Scientist: The target is a bacterial TFIIS-type domain-containing protein, with this sequence: MSELIKEIQNGRILKNNGSWMYCNKCDKTVGYLCYSTYQDFQFDFICKCGNKGSFRLKYQTENGLTKPNEELKTVKNRLCCPNDDSPLFTIVDKNIEKVKYKVTCKKCSTTYEN

The starting design is an 82-residue minibinder: GKRFTINVFVMIDDPSKEKEIEDSLYRASLRMLKERGISFDSISQKELVDLLFDFLMENYMEKLMERYGEVTLRLRITEENN

Predicted structure:
């Protein structure tokens, strides 16, 4: 038995412009997805417009090791896995008041969260 | 063949309406699959979740937000192997 989840609160993903995540109240970007699937991905934001939303993608039931509070590496405006430099996602800081994330690296299966 | 359980969840500020909306979205999803001739034997779990989620987002999410304000839409697809 396996379980896949997609969830969006007060946002949308536009695939025509790449994998951008948008606040659906003010239509500004809040982040960018480097992949079309993730083992586990959560992105909770408060937009500077005041809107609160979230994105969840879970394409595997079981995850590997979890390393909470470990900082992701920034390379050319992308947040990357500190173990293997795989790009993970982008935060558009200028449009966000607050963000909380959880992401599993495809290459090493380590889960990171802030 | 493959068996999928499709669960549609909606959270809004009027919990008394959530079940009705979830049932309506579930039925709309099944109707769309039938109209497009989608066979569960030939579609992967990933393809199904992406197809159904895109359908629900494209056709219902804006309407729900206009009527109820804050809306969470979650789609869960569970695959059982035979």
């Amino acid at each position: 038995m396996s379980e896949l989840i997609k969830e969006i609160q007060n946002g949308r993903i536009l695939k025509n412009n790449g994998s951008w995540m948008y606040c659906n109240k003010c239509d500004k970007t809040v982040g960018y997805l480097c992949y079309s699937t993730y083992q586990d991905f959560q992105f909770d934001f408060i937009c500077k417009c005041g809107n609160k939303g979230s994105f969840r993608l879970k394409y595997q039931t079981e995850n590997g090791l979890t390393k909470p509070n470990e900082e992701l590496k920034t390379v050319k405006n992308r947040l990357c896995c500190p173990n293997d430099d795989s790009p993970l996602f982008t935060i558009v800081d200028k449009n966000i008041e607050k963000v909380k994330y959880k992401v599993t690296c495809k290459k090493c299966s380590t889960t990171y969260e802030n | 063949g493959k068996r999928f359980t499709i669960n549609v969840f909606v959270m809004i500020d009027d919990p008394s309406k959530e079940k009705e909306i979830e049932d309506s979205l579930y039925r709309a999803s099944l109707r769309m699959l039938k109209e497009r001739g989608i066979s569960f034997d030939s579609i992967s779990q990933k393809e199904l979740v992406d197809l159904l989620f895109d359908f629900l987002m494209e056709n219902y999410m804006e309407k729900l937000m206009e009527r109820y304000g804050e809306v969470t839409l979650r789609l869960r697809i569970t695959e059982e192997n035979n």

Where do they meet?

Colleague: Mostly along the target's N-terminal strand. The binder's second strand pairs with it: binder L73, L75, I77 and E79 make backbone hydrogen bonds to target I8, K6, L4 and S2, respectively. The binder's second helix covers target L4 and I8, and its D50 and D54 form salt bridges with target K6 and K15. All the structures and binding effects we discuss are predictions, not measurements.

Scientist: The first mutant has M57V and T78F. Binder M57, in that helix, rests on target I8, and T78, in the strand, on target M1. What happens?

Colleague: It is about level by the score, so the starting design remains the current lead. F78 spreads across target M1, S2 and E3, while V57 only grazes I8. A gain may offset a loss, or neither may matter much.

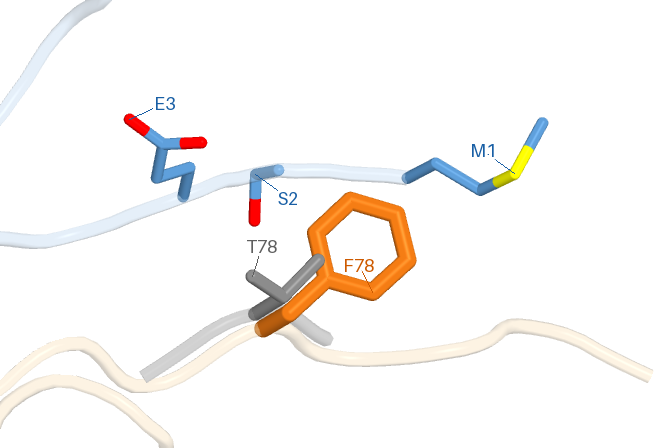
T78F beside target M1, S2 and E3, with the old side chain gray, the new one orange and target residues blue. Here and below, any dashes link polar atoms that lie close in one sampled model; a bond that most other predictions lack is treated as absent in the text.

Scientist: What about V49M? That helix valine lies against target L4, K6 and Y59.

Colleague: By the model, binding is about as likely as before, and the mutation is not kept. Methionine touches target L4, I5 and K6 but not Y59, and binder F53 loses target E7. It looks like an even exchange of contacts.

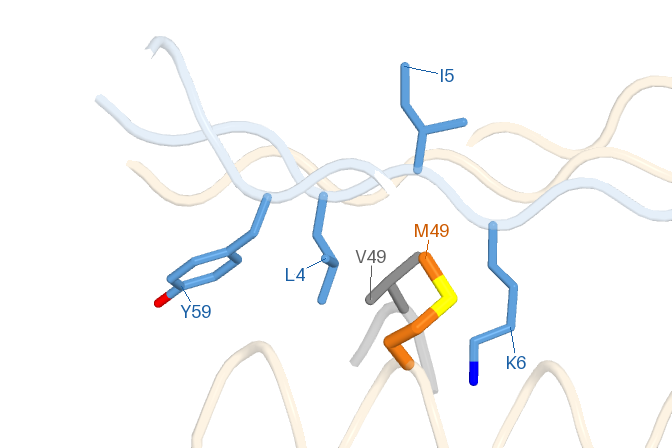
V49M with target L4, I5, K6 and Y59.

Scientist: Next are I77V and T78S, in the strand. I77 pairs with target L4 through its backbone, and T78 touches target M1.

Colleague: The score hardly separates this mutant from the current lead, which stays. V77 keeps the backbone bond, and S78 just brushes target S2 and E3. The pairing apparently tolerates smaller side chains here.

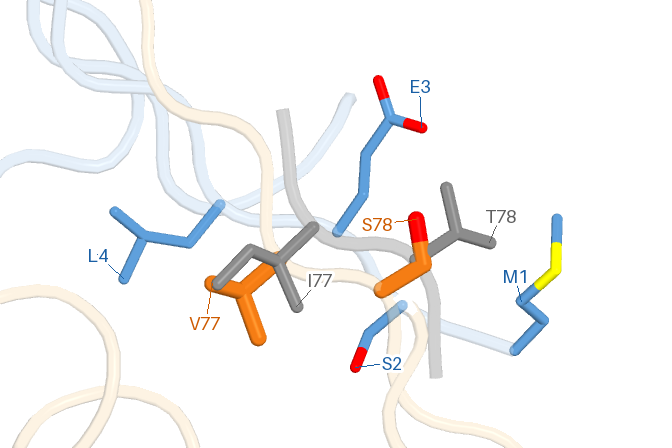
I77V and T78S opposite target M1, S2, E3 and L4.

Scientist: And R74Y? This strand arginine lies over target I5 and E7 and forms a salt bridge with E7.

Colleague: That mutant is far inferior by the score and is dropped. It has no reliable placement on the target, so its contacts are unknown. Tyrosine cannot supply a positive charge opposite E7, which is a plausible cause.

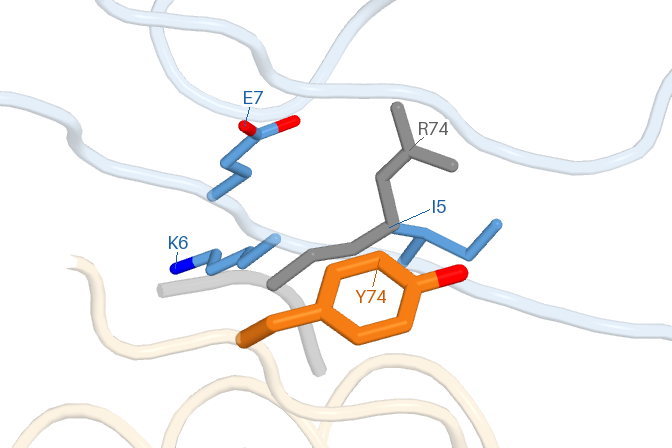
R74Y near target I5, K6 and E7.

Scientist: Suppose we combine M65L and I77A. M65, in the second helix, touches target N24, and I77 has its backbone bond to target L4.

Colleague: The model finds binding about equally likely, so neither is carried forward. L65 and A77 preserve those contacts. Binder Q45 gains packing against target S2, and binder F53 loses target E7. A large side chain seems unnecessary at 77.

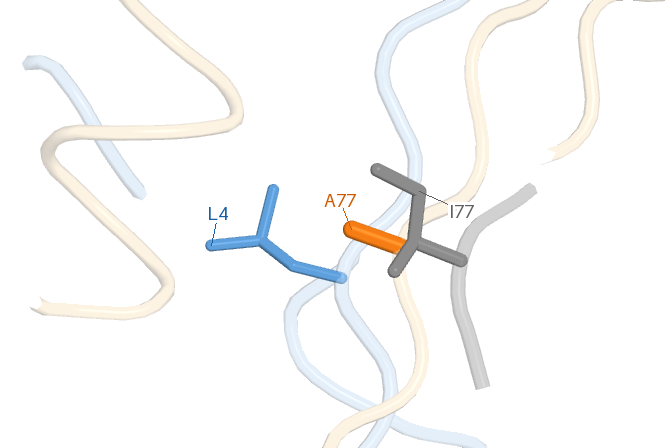
I77A across from target L4.

Scientist: Then E18N, in the first helix, with E62L, in the second. Neither glutamate has a lasting contact with the target.

Colleague: This mutant is superior by the score and becomes the current lead. Neither new residue touches the target consistently, so the contacts don't explain it. Removing two negative charges might help the binder's own fold, but that is a guess, and neither mutation can be credited alone.

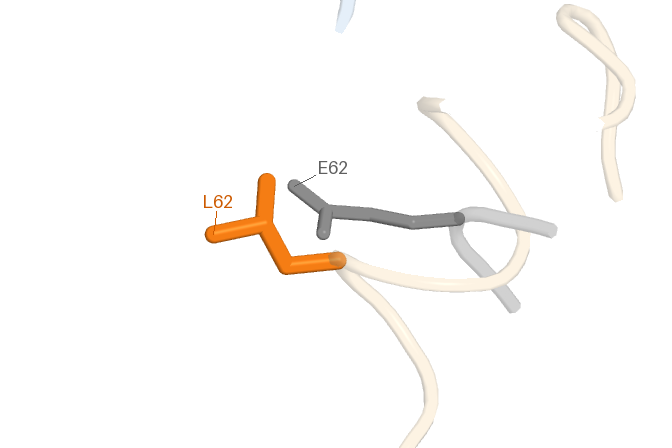
E62L, with no target residue close enough to be drawn.

Scientist: On that background, what do Q45Y and V49E do? Q45, in the second helix, hydrogen-bonds to target S2 and touches S2 and L4. V49 now contacts target L4 and K6.

Colleague: They make the design far less likely to bind, by the model, and are discarded. No dependable bound arrangement emerges. Tyrosine may not reproduce glutamine's hydrogen bonds, and glutamate would put a charge against nonpolar L4. Either could be responsible.

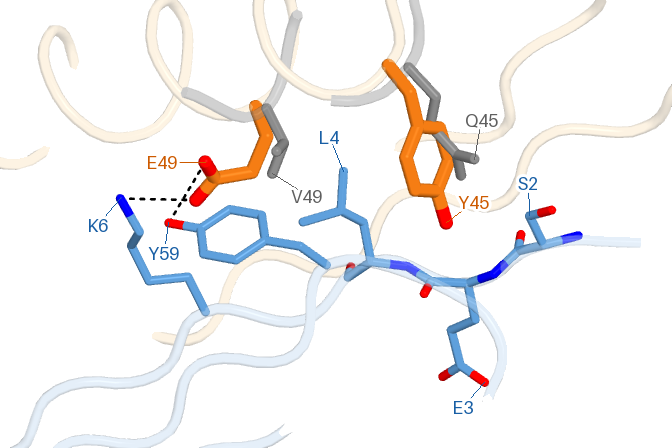
Q45Y and V49E with target S2, E3, L4, K6 and Y59.

Scientist: Now V49M on the current lead, replacing the valine that sits against target L4 and K6.

Colleague: Here it is far superior by the score, and it is carried forward. Methionine keeps L4 and K6 and adds target I5, so its long, flexible, nonpolar chain probably fills the space better. Earlier the same swap cost a contact with target Y59, which the valine in this background already lacks. That may be why a neutral mutation becomes useful.

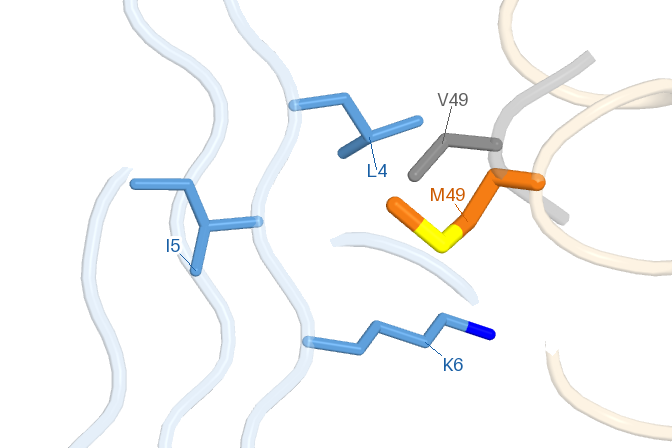
V49M against target L4, I5 and K6.

Scientist: How about M61S with I77N? M61, in the second helix, leans on target I8, and I77 pairs with target L4.

Colleague: By the model, binding becomes much less likely, and the current lead stands. The complex is too uncertain to read contacts from. Both mutations make a nonpolar residue polar, and asparagine is also a poor strand former, so packing or strand pairing could suffer.

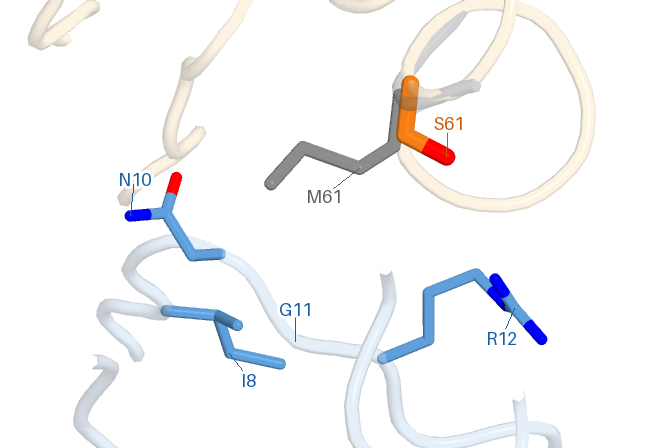
M61S laid onto the earlier design's pose, with target I8, N10, G11 and R12.

Scientist: Take Q45L and I77F. Q45 hydrogen-bonds to target S2 and touches L4, the backbone partner of binder I77.

Colleague: The pair is far inferior by the score and is not kept. L45 has no hydrogen bonds to S2 and scarcely reaches L4, while F77 retains the backbone bond. Binder R76 gains a salt bridge to target E3, and binder E80 loses target M1. The missing S2 bonds are a likely cost, though the bulky ring could also contribute.

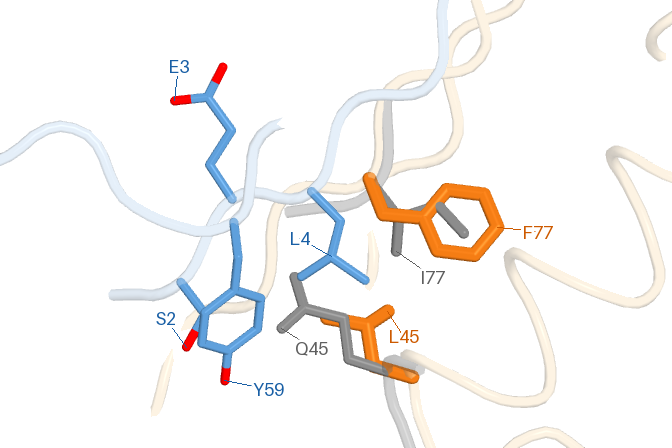
Q45L and I77F around target S2, E3, L4 and Y59.

Scientist: What of F53W plus T72S? F53, in the helix, covers target K6 and I8, and T72, in the strand, touches target E7 and Q9.

Colleague: This mutant is much less likely to bind, by the model, so it is set aside. W53 contacts target K6, E7 and I8, and S72 hydrogen-bonds to E7 while still touching Q9. Those contacts don't account for the drop. Perhaps tryptophan crowds the interface, or serine supports the strand less well than threonine.

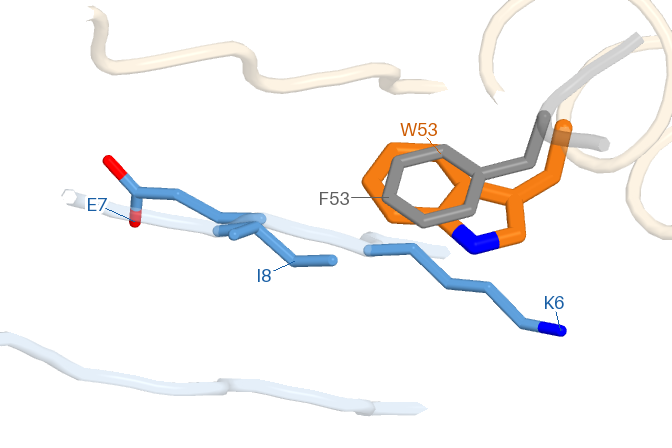
F53W over target K6, E7 and I8.

Scientist: R74Y comes up again, now on the current lead. The arginine still lies on target I5 and E7, with its salt bridge to E7.

Colleague: By the score it is far inferior, and arginine stays. This time the contacts are readable: tyrosine touches both I5 and E7, but the salt bridge is gone. Results in both backgrounds suggest that packing cannot replace the charge pair.

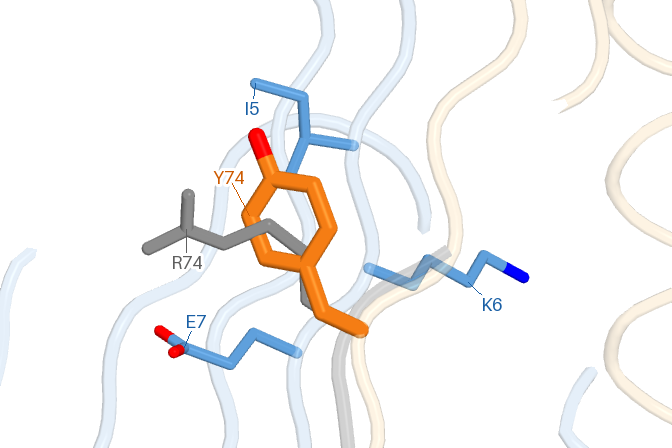
R74Y alongside target I5, K6 and E7.

Scientist: And Q45I with I77D? Those replace the glutamine bonded to target S2 and the isoleucine paired with target L4.

Colleague: The model makes this one far less likely to bind, and the current lead is unchanged. It cannot place the binder with any certainty. Isoleucine's side chain cannot hydrogen-bond to S2, and aspartate is charged and ill suited to strands, so both are suspects.

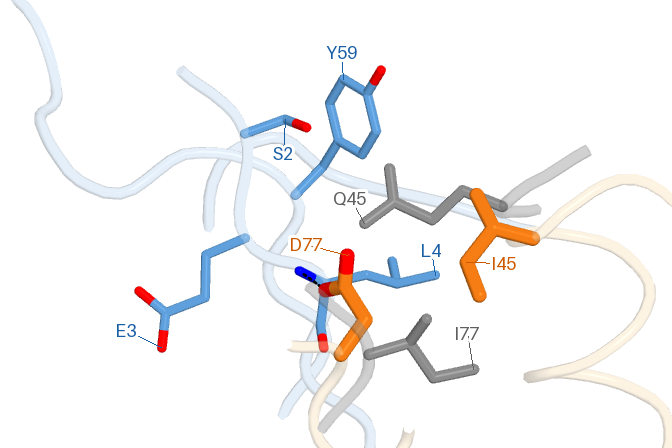
Q45I and I77D near target S2, E3, L4 and Y59.

Scientist: Next, E70D and I77V. E70, in the loop before the second strand, touches target N10, and I77 makes the backbone bond to target L4.

Colleague: Together they are superior by the score, giving a new current lead. D70 adds a hydrogen bond to N10, and V77 keeps the pairing. Binder F53 also reaches target I13, and binder M61 gains a backbone hydrogen bond to target N24. The shorter acid may suit N10 better. Valine appeared earlier in a neutral mutant, which hints at D70, but neither mutation is isolated.

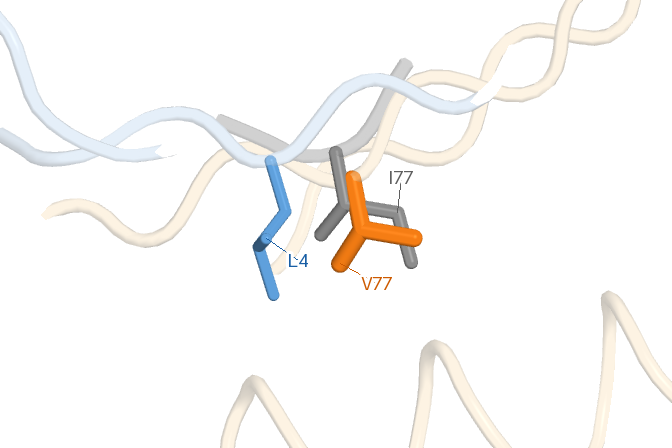
I77V opposite target L4.

Scientist: Then F53Y and E79Q. F53 now sits among target K6, I8 and I13, and E79 pairs by its backbone with target S2.

Colleague: Binding is far less likely, by the model, so both are left behind. Y53 keeps K6 and I8 but trades packing against I13 for a hydrogen bond to its backbone. Q79 still pairs with S2. Binder D54 loses target K15, salt bridge included, and binder K46 loses target T37. Accommodating the hydroxyl may shift the helix, although the lost charge at 79 could matter too.

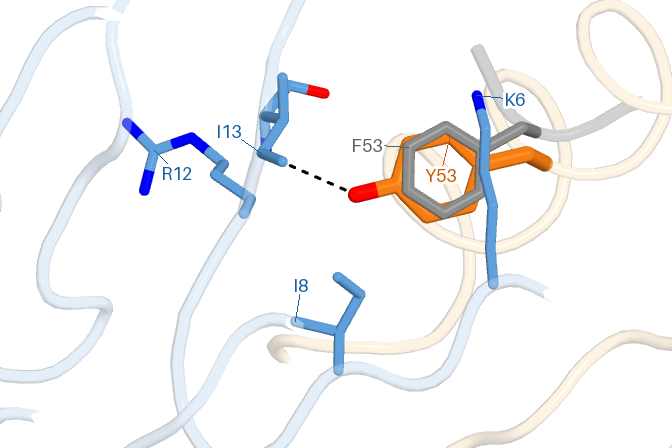
F53Y among target K6, I8, R12 and I13.

Scientist: What does M61S do alone? The methionine now touches target I8 and R12 and has that backbone bond to N24.

Colleague: It roughly ties with the current lead by the score and is not adopted. Serine gives up I8, keeps R12, and hydrogen-bonds to target N24 and the backbone of G11. Polar contacts may compensate for the lost packing. This points to I77N as the trouble in the earlier pair, though the background has changed.

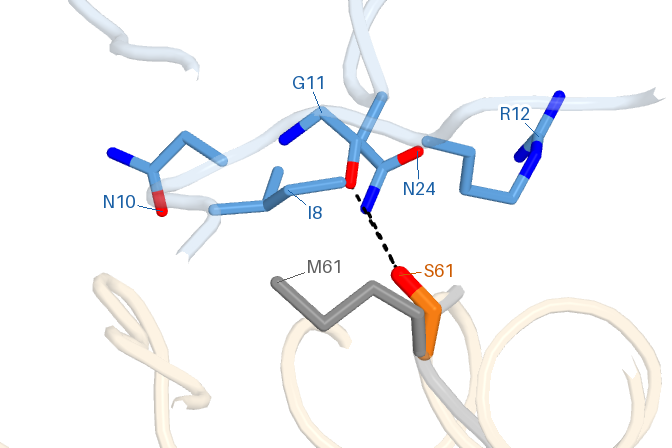
M61S with target I8, N10, G11, R12 and N24.

Scientist: Consider M57I with V77E. M57 spans target I8, R12 and I13, and V77 pairs with target L4.

Colleague: That combination is greatly inferior by the score and is dropped. I57 loses I13. E77 keeps its backbone bond and presses against L4, while binder Q45 loses all contact with target S2. Binder D50 gains a hydrogen bond to target Y59, and F53 touches target E7. A charge beside L4 may disturb this end of the interface, but a branched residue in the helix at 57 may share the blame.

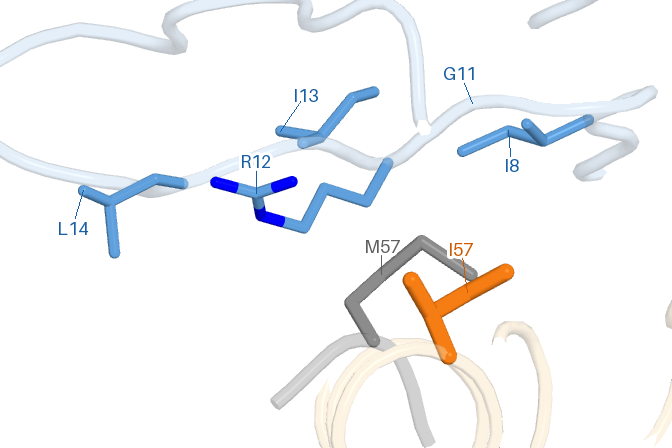
M57I beside target I8, G11, R12, I13 and L14.

Scientist: And T78I, at the strand threonine touching target M1?

Colleague: It is about as likely to bind, by the model, so threonine stays. I78 touches target M1 and E3, and binder R76 gains a salt bridge to E3. Extra contacts at this edge seem to add little.

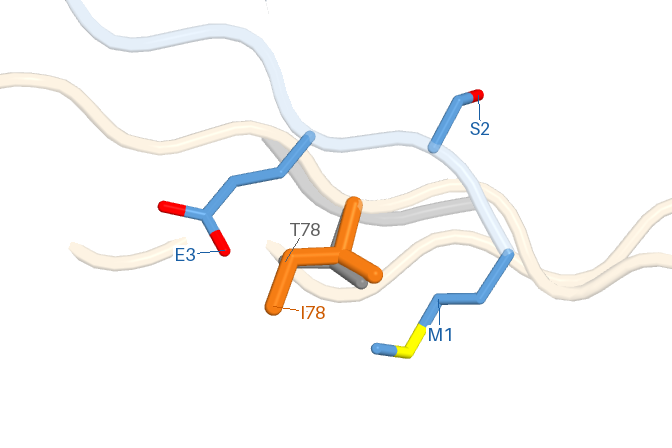
T78I next to target M1, S2 and E3.

Scientist: Which design is best overall?

Colleague: The one carrying E18N, V49M, E62L, E70D and I77V. It is far superior to the start by the score, and its interface is confidently predicted, with L62 now touching target R12. Its sequence is: GKRFTINVFVMIDDPSKNKEIEDSLYRASLRMLKERGISFDSISQKELMDLLFDFLMENYMLKLMERYGDVTLRLRVTEENN

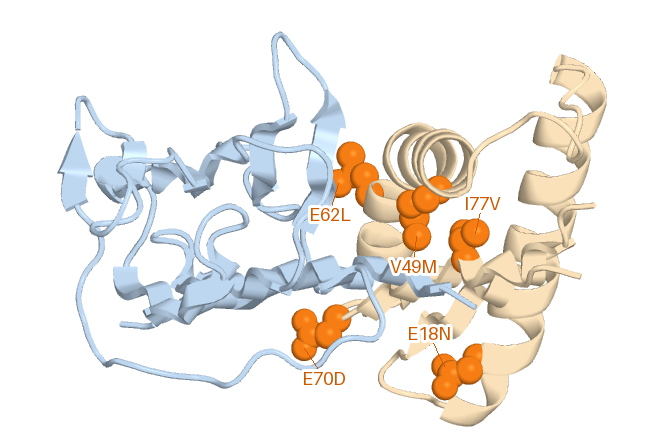
The whole final complex, with the target pale blue, the binder pale orange and side chains that differ from the start as orange spheres.

Scientist: So what does this target want from a binder?

Colleague: The predictions favor a strand paired along target S2 to I8, with arginine at binder 74 facing target E7, and a helix laying nonpolar side chains over target L4, I8 and I13. In the best design those are binder M49, F53 and M57, though the benefit of M49 depends on the background. Polar contacts surround them: binder Q45 to target S2, D50 to K6, D54 to K15 and D70 to N10.

At binder 77 they favor a small or medium aliphatic residue, while 78 accepts varied side chains and 61 accepts serine. They argue most directly against tyrosine at 74. On evidence from paired mutations only, they also disfavor replacing Q45, an acid at 49, a larger or hydroxyl-bearing ring at 53, and a polar, acidic or aromatic residue at 77.